Substitutions in a minibinder against Pseudomonas glutamate 5-kinase

The target is glutamate 5-kinase from Pseudomonas, and the sequence used here may be a single domain of it.

Target sequence: MGMRDDIQSELAEAFDDDLADAVSQVTGSYTGPGVFDPLTETTTAETIVYTGRGVISGFKVERIDGANIKSGDARCVILSNEISAVPDVGHRFSADGTNYTVHSVSPDPAGATYQLHLRRA

The site combines a helical stretch near the N-terminus, where nonpolar side chains sit among acidic ones, with neighbouring strands and loops. The binder is a helical miniprotein of 83 residues.

Starting design: MKYKEFLKELKEILKDFNDKNAKKQSERLKKLLEKYKDEEALKVFETYKNVLEAFLYSKKGNEEGLIEILKIFKEFKDEVKSQ

Predicted starting complex, target first:
Amino acid sequence: MGMRDDIQSELAEAFDDDLADAVSQVTGSYTGPGVFDPLTETTTAETIVYTGRGVISGFKVERIDGANIKSGDARCVILSNEISAVPDVGHRFSADGTNYTVHSVSPDPAGATYQLHLRRA
Amino acid sequence: MKYKEFLKELKEILKDFNDKNAKKQSERLKKLLEKYKDEEALKVFETYKNVLEAFLYSKKGNEEGLIEILKIFKEFKDEVKSQ
């Protein structure tokens, strides 16, 4: 078992125990590639949904500048092995009844987590 | 294999982190980081730091102690990257 797997195992245990009060269920979604039907001349695309859990937090007031970090922006840290799709800029994302758009995604150097910057939809 | 020992020790330090132990756990963390000053340790610590930072701003945890952990991380990252 490699470094990534070991880190993910330990963090998952923490999500279940020490950090549980800060962990929320999350849902991300995006529009998949379109499929053109030449008979009807229409393109249809499915909504792809992925679920998981993550730590949702805000930014300190001092960091909110109205440009890079806006009021209502959120941060979310997710274990990369607990979700079925890779989060990306523009995905819809919901947690705790709040809807966001993924503004940016930063993987950690070990590849164990995604750190998301979320902007309210 | 050294990252496994680091991960185990880091987990124990951070698991027992609270208001009563903040100074003690910060000193333990500094000693651990002197022992394992390498890129593997940095990767492990950065992942935990990101989780703890999110936890700090989610309304849980000891803000002063977690701020100290973030400061320790910044200094450690600078030291490792300057080698």
């Amino acid at each position: 078992m490699g470094m990534r797997d070991d880190i993910q195992s330990e963090l998952a245990e923490a999500f279940d125990d020490d950090l549980a009060d800060a962990v929320s269920q999350v849902t991300g979604s995006y529009t998949g590639p379109g499929v053109f039907d030449p008979l009807t001349e229409t393109t249809t695309a499915e909504t792809i949904v992925y679920t998981g859990r993550g730590v949702i937090s805000g930014f300190k007031v001092e960091r909110i500048d109205g440009a890079n970090i806006k009021s209502g922006d959120a941060r979310c840290v997710i274990l990369s092995n607990e979700i079925s799709a890779v989060p990306d800029v523009g995905h819809r994302f919901s947690a705790d009844g709040t809807n966001y758009t993924v503004h940016s995604v930063s993987p950690d150097p070990a590849g164990a987590t995604y750190q998301l910057h979320l902007r309210r939809a | 294999m050294k990252y496994k020992e680091f991960l185990k020790e880091l987990k124990e330090i951070l698991k027992d982190f609270n208001d009563k132990n903040a100074k003690k756990q910060s000193e333990r963390l500094k000693k651990l980081l002197e022992k394992y000053k390498d890129e593997e340790a940095l990767k492990v610590f950065e992942t935990y730091k990101n989780v703890l930072e999110a936890f700090l701003y989610s309304k849980k945890g000891n803000e002063e102690g977690l701020i100290e952990i973030l400061k320790i991380f910044k200094e450690f990252k600078d030291e490792v990257k300057s080698q």

Binder helix 1 lies along target M3, D6, E10 and D18. Binder helix 3 runs from target M3 and P109, past L11 and Q115, to L19, S57 and K60. All structures and binding outcomes here are computational estimates, and none has been measured. Each trial starts from the baseline, the best design so far, and is compared with it.

Trial 1 changes V to I at position 44 and F to Y at position 55, both in helix 3. Predicted affinity rises. Binder Y55 keeps the ring contacts with target L19 and A22 and now also reaches D21, forming a hydrogen bond that phenylalanine's side chain cannot make. Binder I44 stays against target M3 but loses valine's contact with I7. The added hydroxyl is the likelier source of the gain, though the substitutions are not separated. Both enter the baseline.

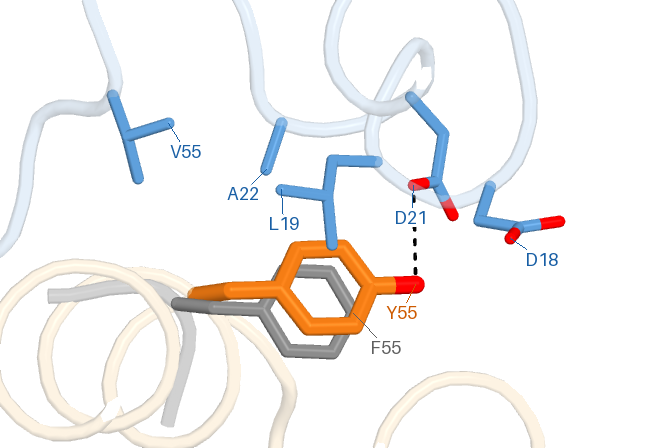
F to Y at binder position 55, with the old side chain gray, the new one orange, and target residues including L19, D21 and A22 blue. Only one of the repeated predictions is pictured each time, with dashes for its possible hydrogen bonds; the text counts only contacts that most of the models share.

Trial 2 makes Y to L at position 3, N to L at position 50 and K to H at position 59. The design ranks far worse and is dropped. In helix 1, binder Y3 rests on target M3 and D6, hydrogen bonding to the M3 backbone and to D6; leucine only grazes M3. Binder L50 gains contact with target D108 and Q115, while H59 replaces a salt bridge to target D21 with a hydrogen bond. Losing the tyrosine's combined packing and polar contacts is a plausible main cost.

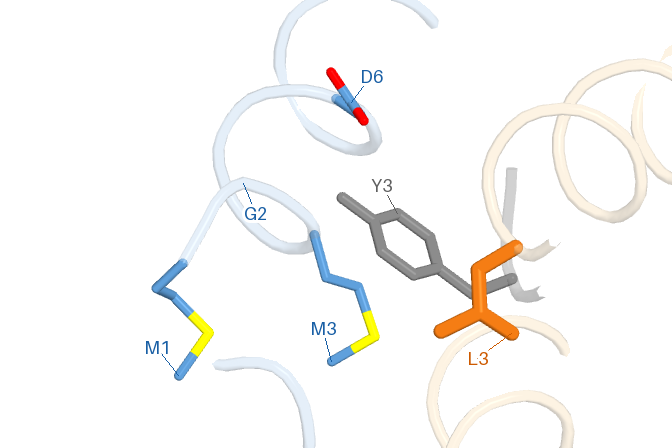
Y to L at binder position 3, near target M3 and D6.

Trial 3 tries E to R at position 40 and I to L at position 44. The modelled interaction gets much weaker, so the baseline stands. Both new side chains still touch target M3, and L44 adds I7. Elsewhere, however, binder Y3 loses its hydrogen bonds and its contact with target D6. Reshaping the side chains around M3 may disturb the tyrosine that shares this patch.

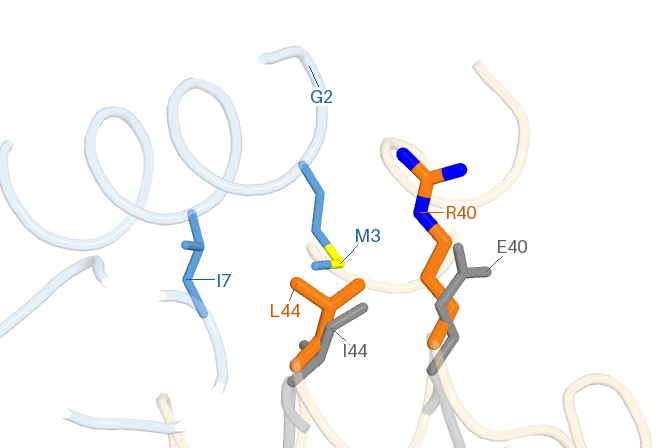
I to L at binder position 44 and E to R at position 40, near target M3 and I7.

Trial 4 brings A to T at position 54 and Y to I at position 57. This design ranks better. Binder A54 touches only target V55, whereas threonine also reaches I56 and R75. Binder I57 keeps the contact with target K60 and adds S57 and R75, and binder N50 gains a hydrogen bond to target Q115. Compact, branched side chains seem to seat this part of helix 3 more closely on the strands. Both substitutions are carried forward.

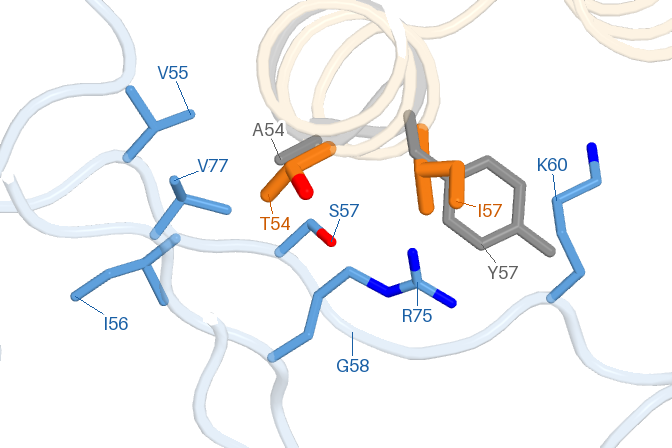
A to T at binder position 54 and Y to I at position 57, with target V55, I56, S57, K60 and R75.

In trial 5, T to H at position 47 accompanies N to I at position 50. Predicted affinity falls sharply, and neither is kept. Binder T47 hydrogen bonds to target D108, but the larger histidine lies against M3, P109 and A110 instead. Binder I50 touches target D108, T113 and Q115, with no polar group to preserve the Q115 hydrogen bond. The binder shifts on the target and Y3 loses its hydrogen bonds, suggesting that the small polar residues help position the whole interface.

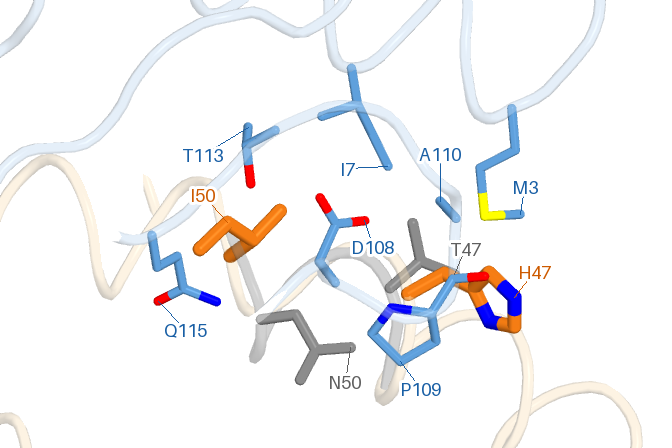
T to H at binder position 47 and N to I at position 50, near target D108, P109 and Q115, with the old binder laid onto the new pose.

Trial 6 combines E to M at position 46, N to I at position 50 and Y to M at position 55. It ranks far below the baseline and is discarded. Binder M46 touches target P109 much as glutamate does. Binder I50 again trades the Q115 hydrogen bond for packing, and M55 retains target L19 but loses A22 and the hydrogen bond to D21. Binder T54 and S58 also give up strand contacts, so this end of helix 3 appears less well seated.

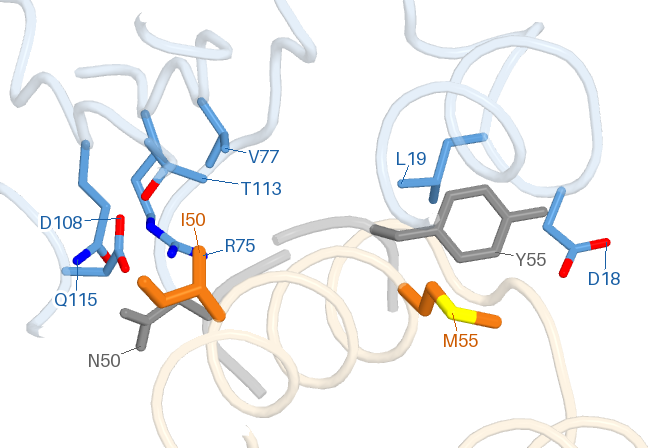
N to I at binder position 50 and Y to M at position 55, with target L19, V77, D108 and Q115.

Trial 7 introduces I to F at position 44 and E to Y at position 46. The modelled interaction is much weaker, and the baseline is retained. Binder F44 contacts target M3 and I7, as I44 does in the current baseline, and Y46 adds D108 to P109. Yet hydrogen bonds disappear between binder Y3 and the target M3 backbone, and between binder N50 and target Q115. The rings may be too bulky to fit without displacing these polar pairs.

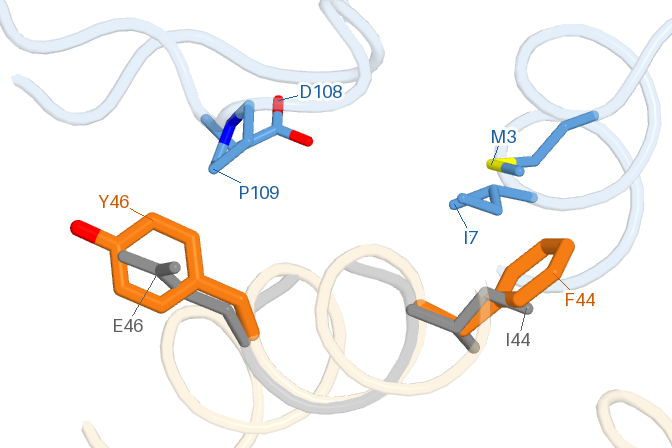
I to F at binder position 44 and E to Y at position 46, near target M3, I7, D108 and P109.

Trial 8 makes E to D at position 40 and Y to E at position 55. Predicted affinity falls, and the pair is set aside. Binder D40 still meets target M3. Binder E55 keeps target L19 and A22 but loses the hydrogen bond to D21. A carboxylate is normally an acceptor, so it probably makes a poor replacement for a donating hydroxyl in this acidic loop.

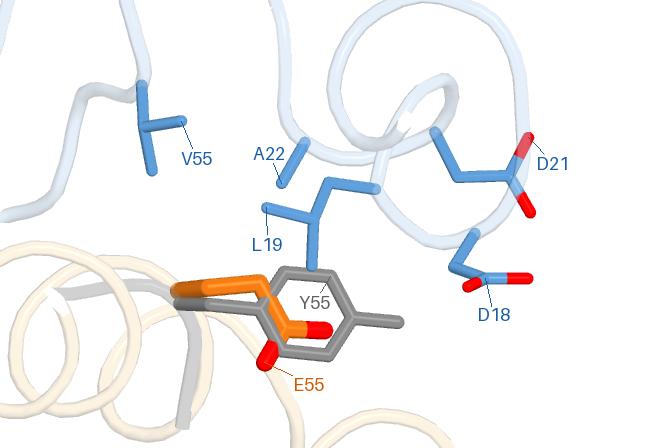
Y to E at binder position 55, beside target L19, D21 and A22.

Trial 9 changes Y to E at position 3, N to V at position 50 and I to M at position 57. The result ranks far worse, leaving the baseline as it is. Binder E3 loses the tyrosine's hydrogen bonds and puts negative charge near target D6. Binder V50 touches target V77 and Q115 without a hydrogen bond. Binder M57 exchanges isoleucine's packing for contact with target F59 and backbone hydrogen bonds with S57 and K60. These evidently do not offset the likely repulsion and lost contacts.

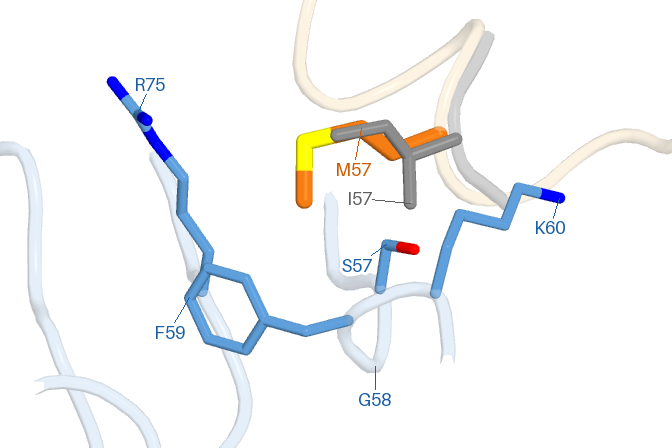
I to M at binder position 57, with target S57, F59, K60 and R75.

Trial 10 tests Y to R at position 3, K to N at position 43 and E to Q at position 63. Predicted affinity falls a long way, and all are rejected. Binder R3 looks well matched, with a salt bridge to target D6 and a hydrogen bond to the M1 backbone, although the bond to the M3 backbone is gone. Binder N43 keeps target M3 and adds P109. In helix 4, Q63 forfeits a salt bridge to target K60. That loss may contribute, or a flexible arginine may hold the target less well than a ring.

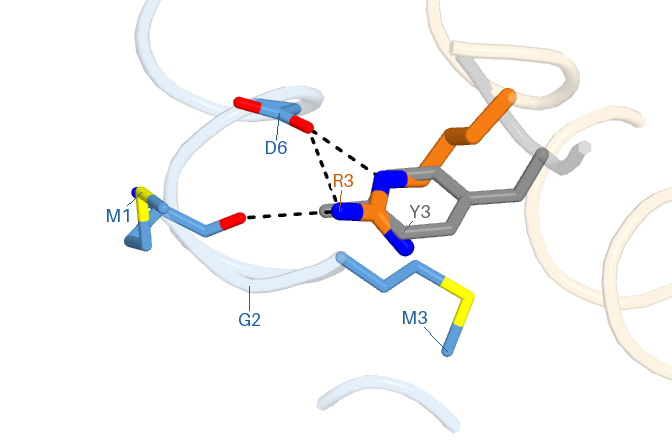
Y to R at binder position 3, with target M1, G2, M3 and D6.

Trial 11 pairs L to K at position 7 with N to L at position 50. The modelled interaction becomes far weaker, so neither is adopted. Binder L7 lies against target D6, I7 and E10; lysine exchanges that packing for a salt bridge to D6. Neighbouring Y3 loses its hydrogen bonds and its contact with target M3, and L50 cannot hydrogen bond to Q115. A further salt bridge, from binder K15 to target D18, does not rescue the design. Packing at position 7 may matter more than opposite charge.

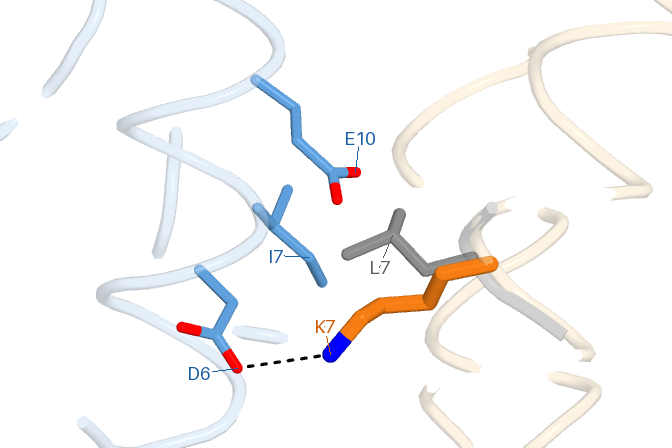
L to K at binder position 7, against target D6, I7 and E10.

Trial 12 makes N to T at position 50 and E to W at position 63. It ranks worse and is not kept. Binder T50 still touches target Q115 but makes no hydrogen bond, perhaps because it is shorter than asparagine. Binder W63 lies against target K60 in place of a salt bridge. Each substitution preserves contact while removing a specific polar interaction, and either could account for the decline.

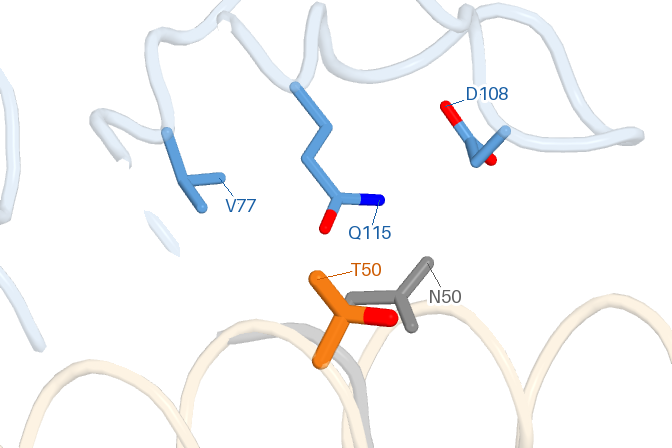
N to T at binder position 50, near target V77, D108 and Q115.

Trial 13 introduces Y to R at position 55 and I to R at position 57. Predicted affinity falls steeply, and the baseline holds. Binder R55 keeps target L19 and A22 and forms a salt bridge to D21. Binder R57, however, loses isoleucine's packing and brings positive charge close to target K60 and R63. Repulsion there is the more obvious explanation, which leaves the effect of R55 alone unknown.

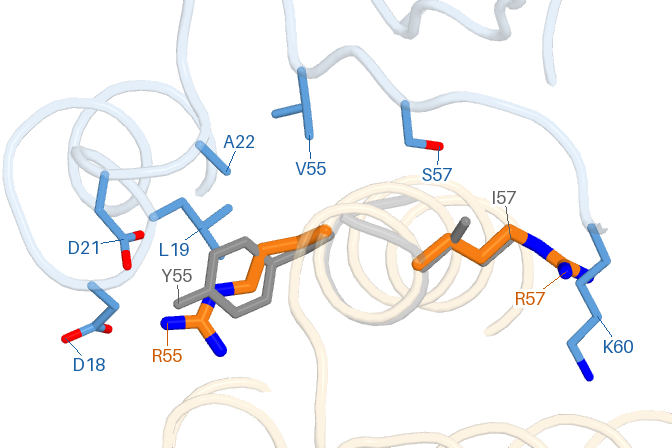
Y to R at binder position 55 and I to R at position 57, with target L19, D21, A22 and K60.

Trial 14 changes Y to K at position 3 and Y to F at position 55. The design ranks far worse and is dropped. Binder K3 finds no lasting contact, despite the nearby target D6. Binder F55 keeps the packing on target L19 and A22 but lacks the hydroxyl that bonds to D21. The result is consistent with trial 1, although losing Y3 could explain much of it.

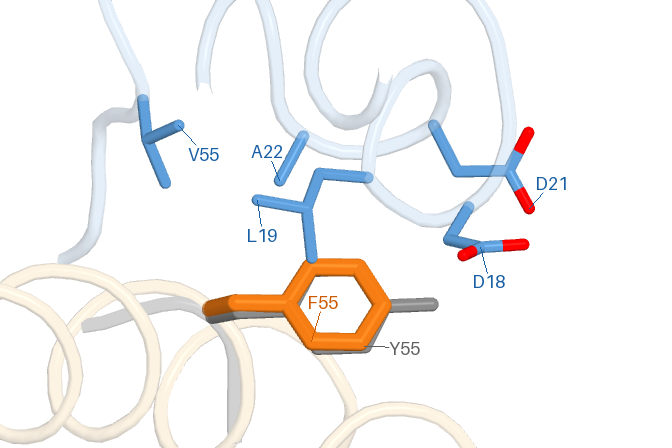
Y to F at binder position 55, beside target L19, D21 and A22.

Trial 15 combines L to F at position 56, K to I at position 59 and I to E at position 67. The modelled interaction gets stronger, and all three join the baseline. Their own contacts do not explain why. Position 56 has no persistent target contact before or after, I59 gives up the salt bridge to target D21 and only brushes D21 and A22, and E67 just reaches target K60. Nearby, binder Y55 gains a hydrogen bond to the target D18 backbone, and binder S58 gains one to the target I56 backbone. The benefit may come indirectly from how helix 3 settles.

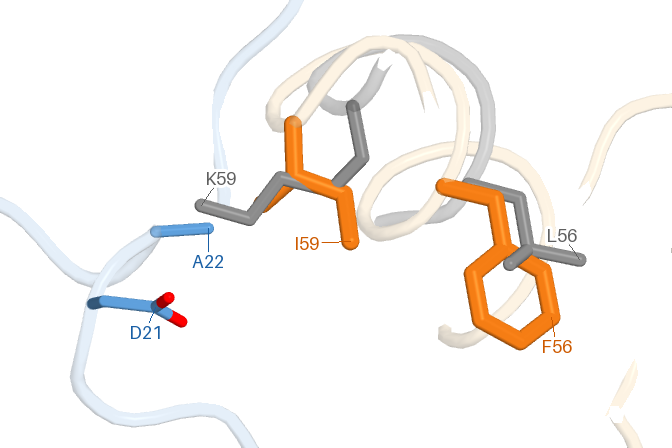
K to I at binder position 59 and L to F at position 56, with target D21 and A22.

Trial 16 makes K to R at position 11, E to V at position 40 and K to P at position 43. Predicted affinity falls heavily, and the baseline is unchanged. Binder R11 leaves target E10 for salt bridges with E13, D17 and D18. Binder V40 and P43 both lose target M3, with the proline lying against P109 and A110, and Y3 loses its hydrogen bond to the M3 backbone. Proline can also distort a helix. The new charge pairs apparently cannot compensate for the disruption around M3.

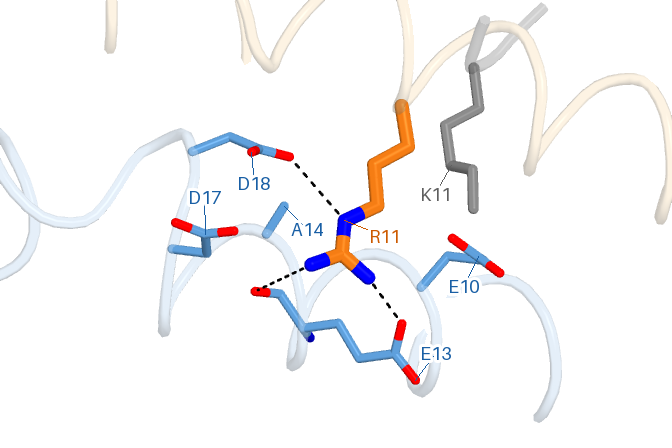
K to R at binder position 11, with target E10, E13, D17 and D18.

The best design overall comes from trial 15, carries the substitutions of trials 1, 4 and 15, and ranks far better than the start, with a confidently predicted interface.

Final design: MKYKEFLKELKEILKDFNDKNAKKQSERLKKLLEKYKDEEALKIFETYKNVLETYFISIKGNEEGLEEILKIFKEFKDEVKSQ

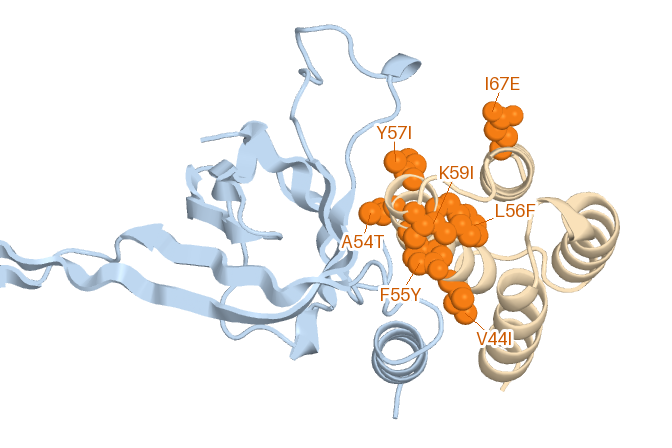
The final complex, with the target pale blue, the binder pale orange and side chains that differ from the start as orange spheres.

Every trial changes several residues, so preferences at single positions remain inferences. Around the target's N-terminal helix, the predictions favor binder Y3 hydrogen bonding to the M3 backbone and D6, L7 and I44 packing on I7, and the long side chains of E40 and K43 covering M3. Binder Y48 and V51 cover target L11, and E53 pairs with target R75, though these three are never varied.

Along helix 3, the predictions favor small polar residues in the middle, with T47 bonding to target D108 and N50 to Q115, followed by compact, branched T54 and I57 against the strands. At position 55 they favor a tyrosine that packs on target L19 and A22 and offers a hydrogen bond to the acidic loop, at D21 or, in the final design, the D18 backbone. Acidic E63 is a suitable partner for target K60.

The predictions argue against replacing Y3, making position 50 nonpolar, crowding positions 44, 46 and 47, or putting proline in helix 3. They also disfavor negative charge beside target D6 or D21 and positive charge beside target K60 and R63. Across these models, keeping the existing packing and well-placed hydrogen bonds tends to serve better than adding salt bridges.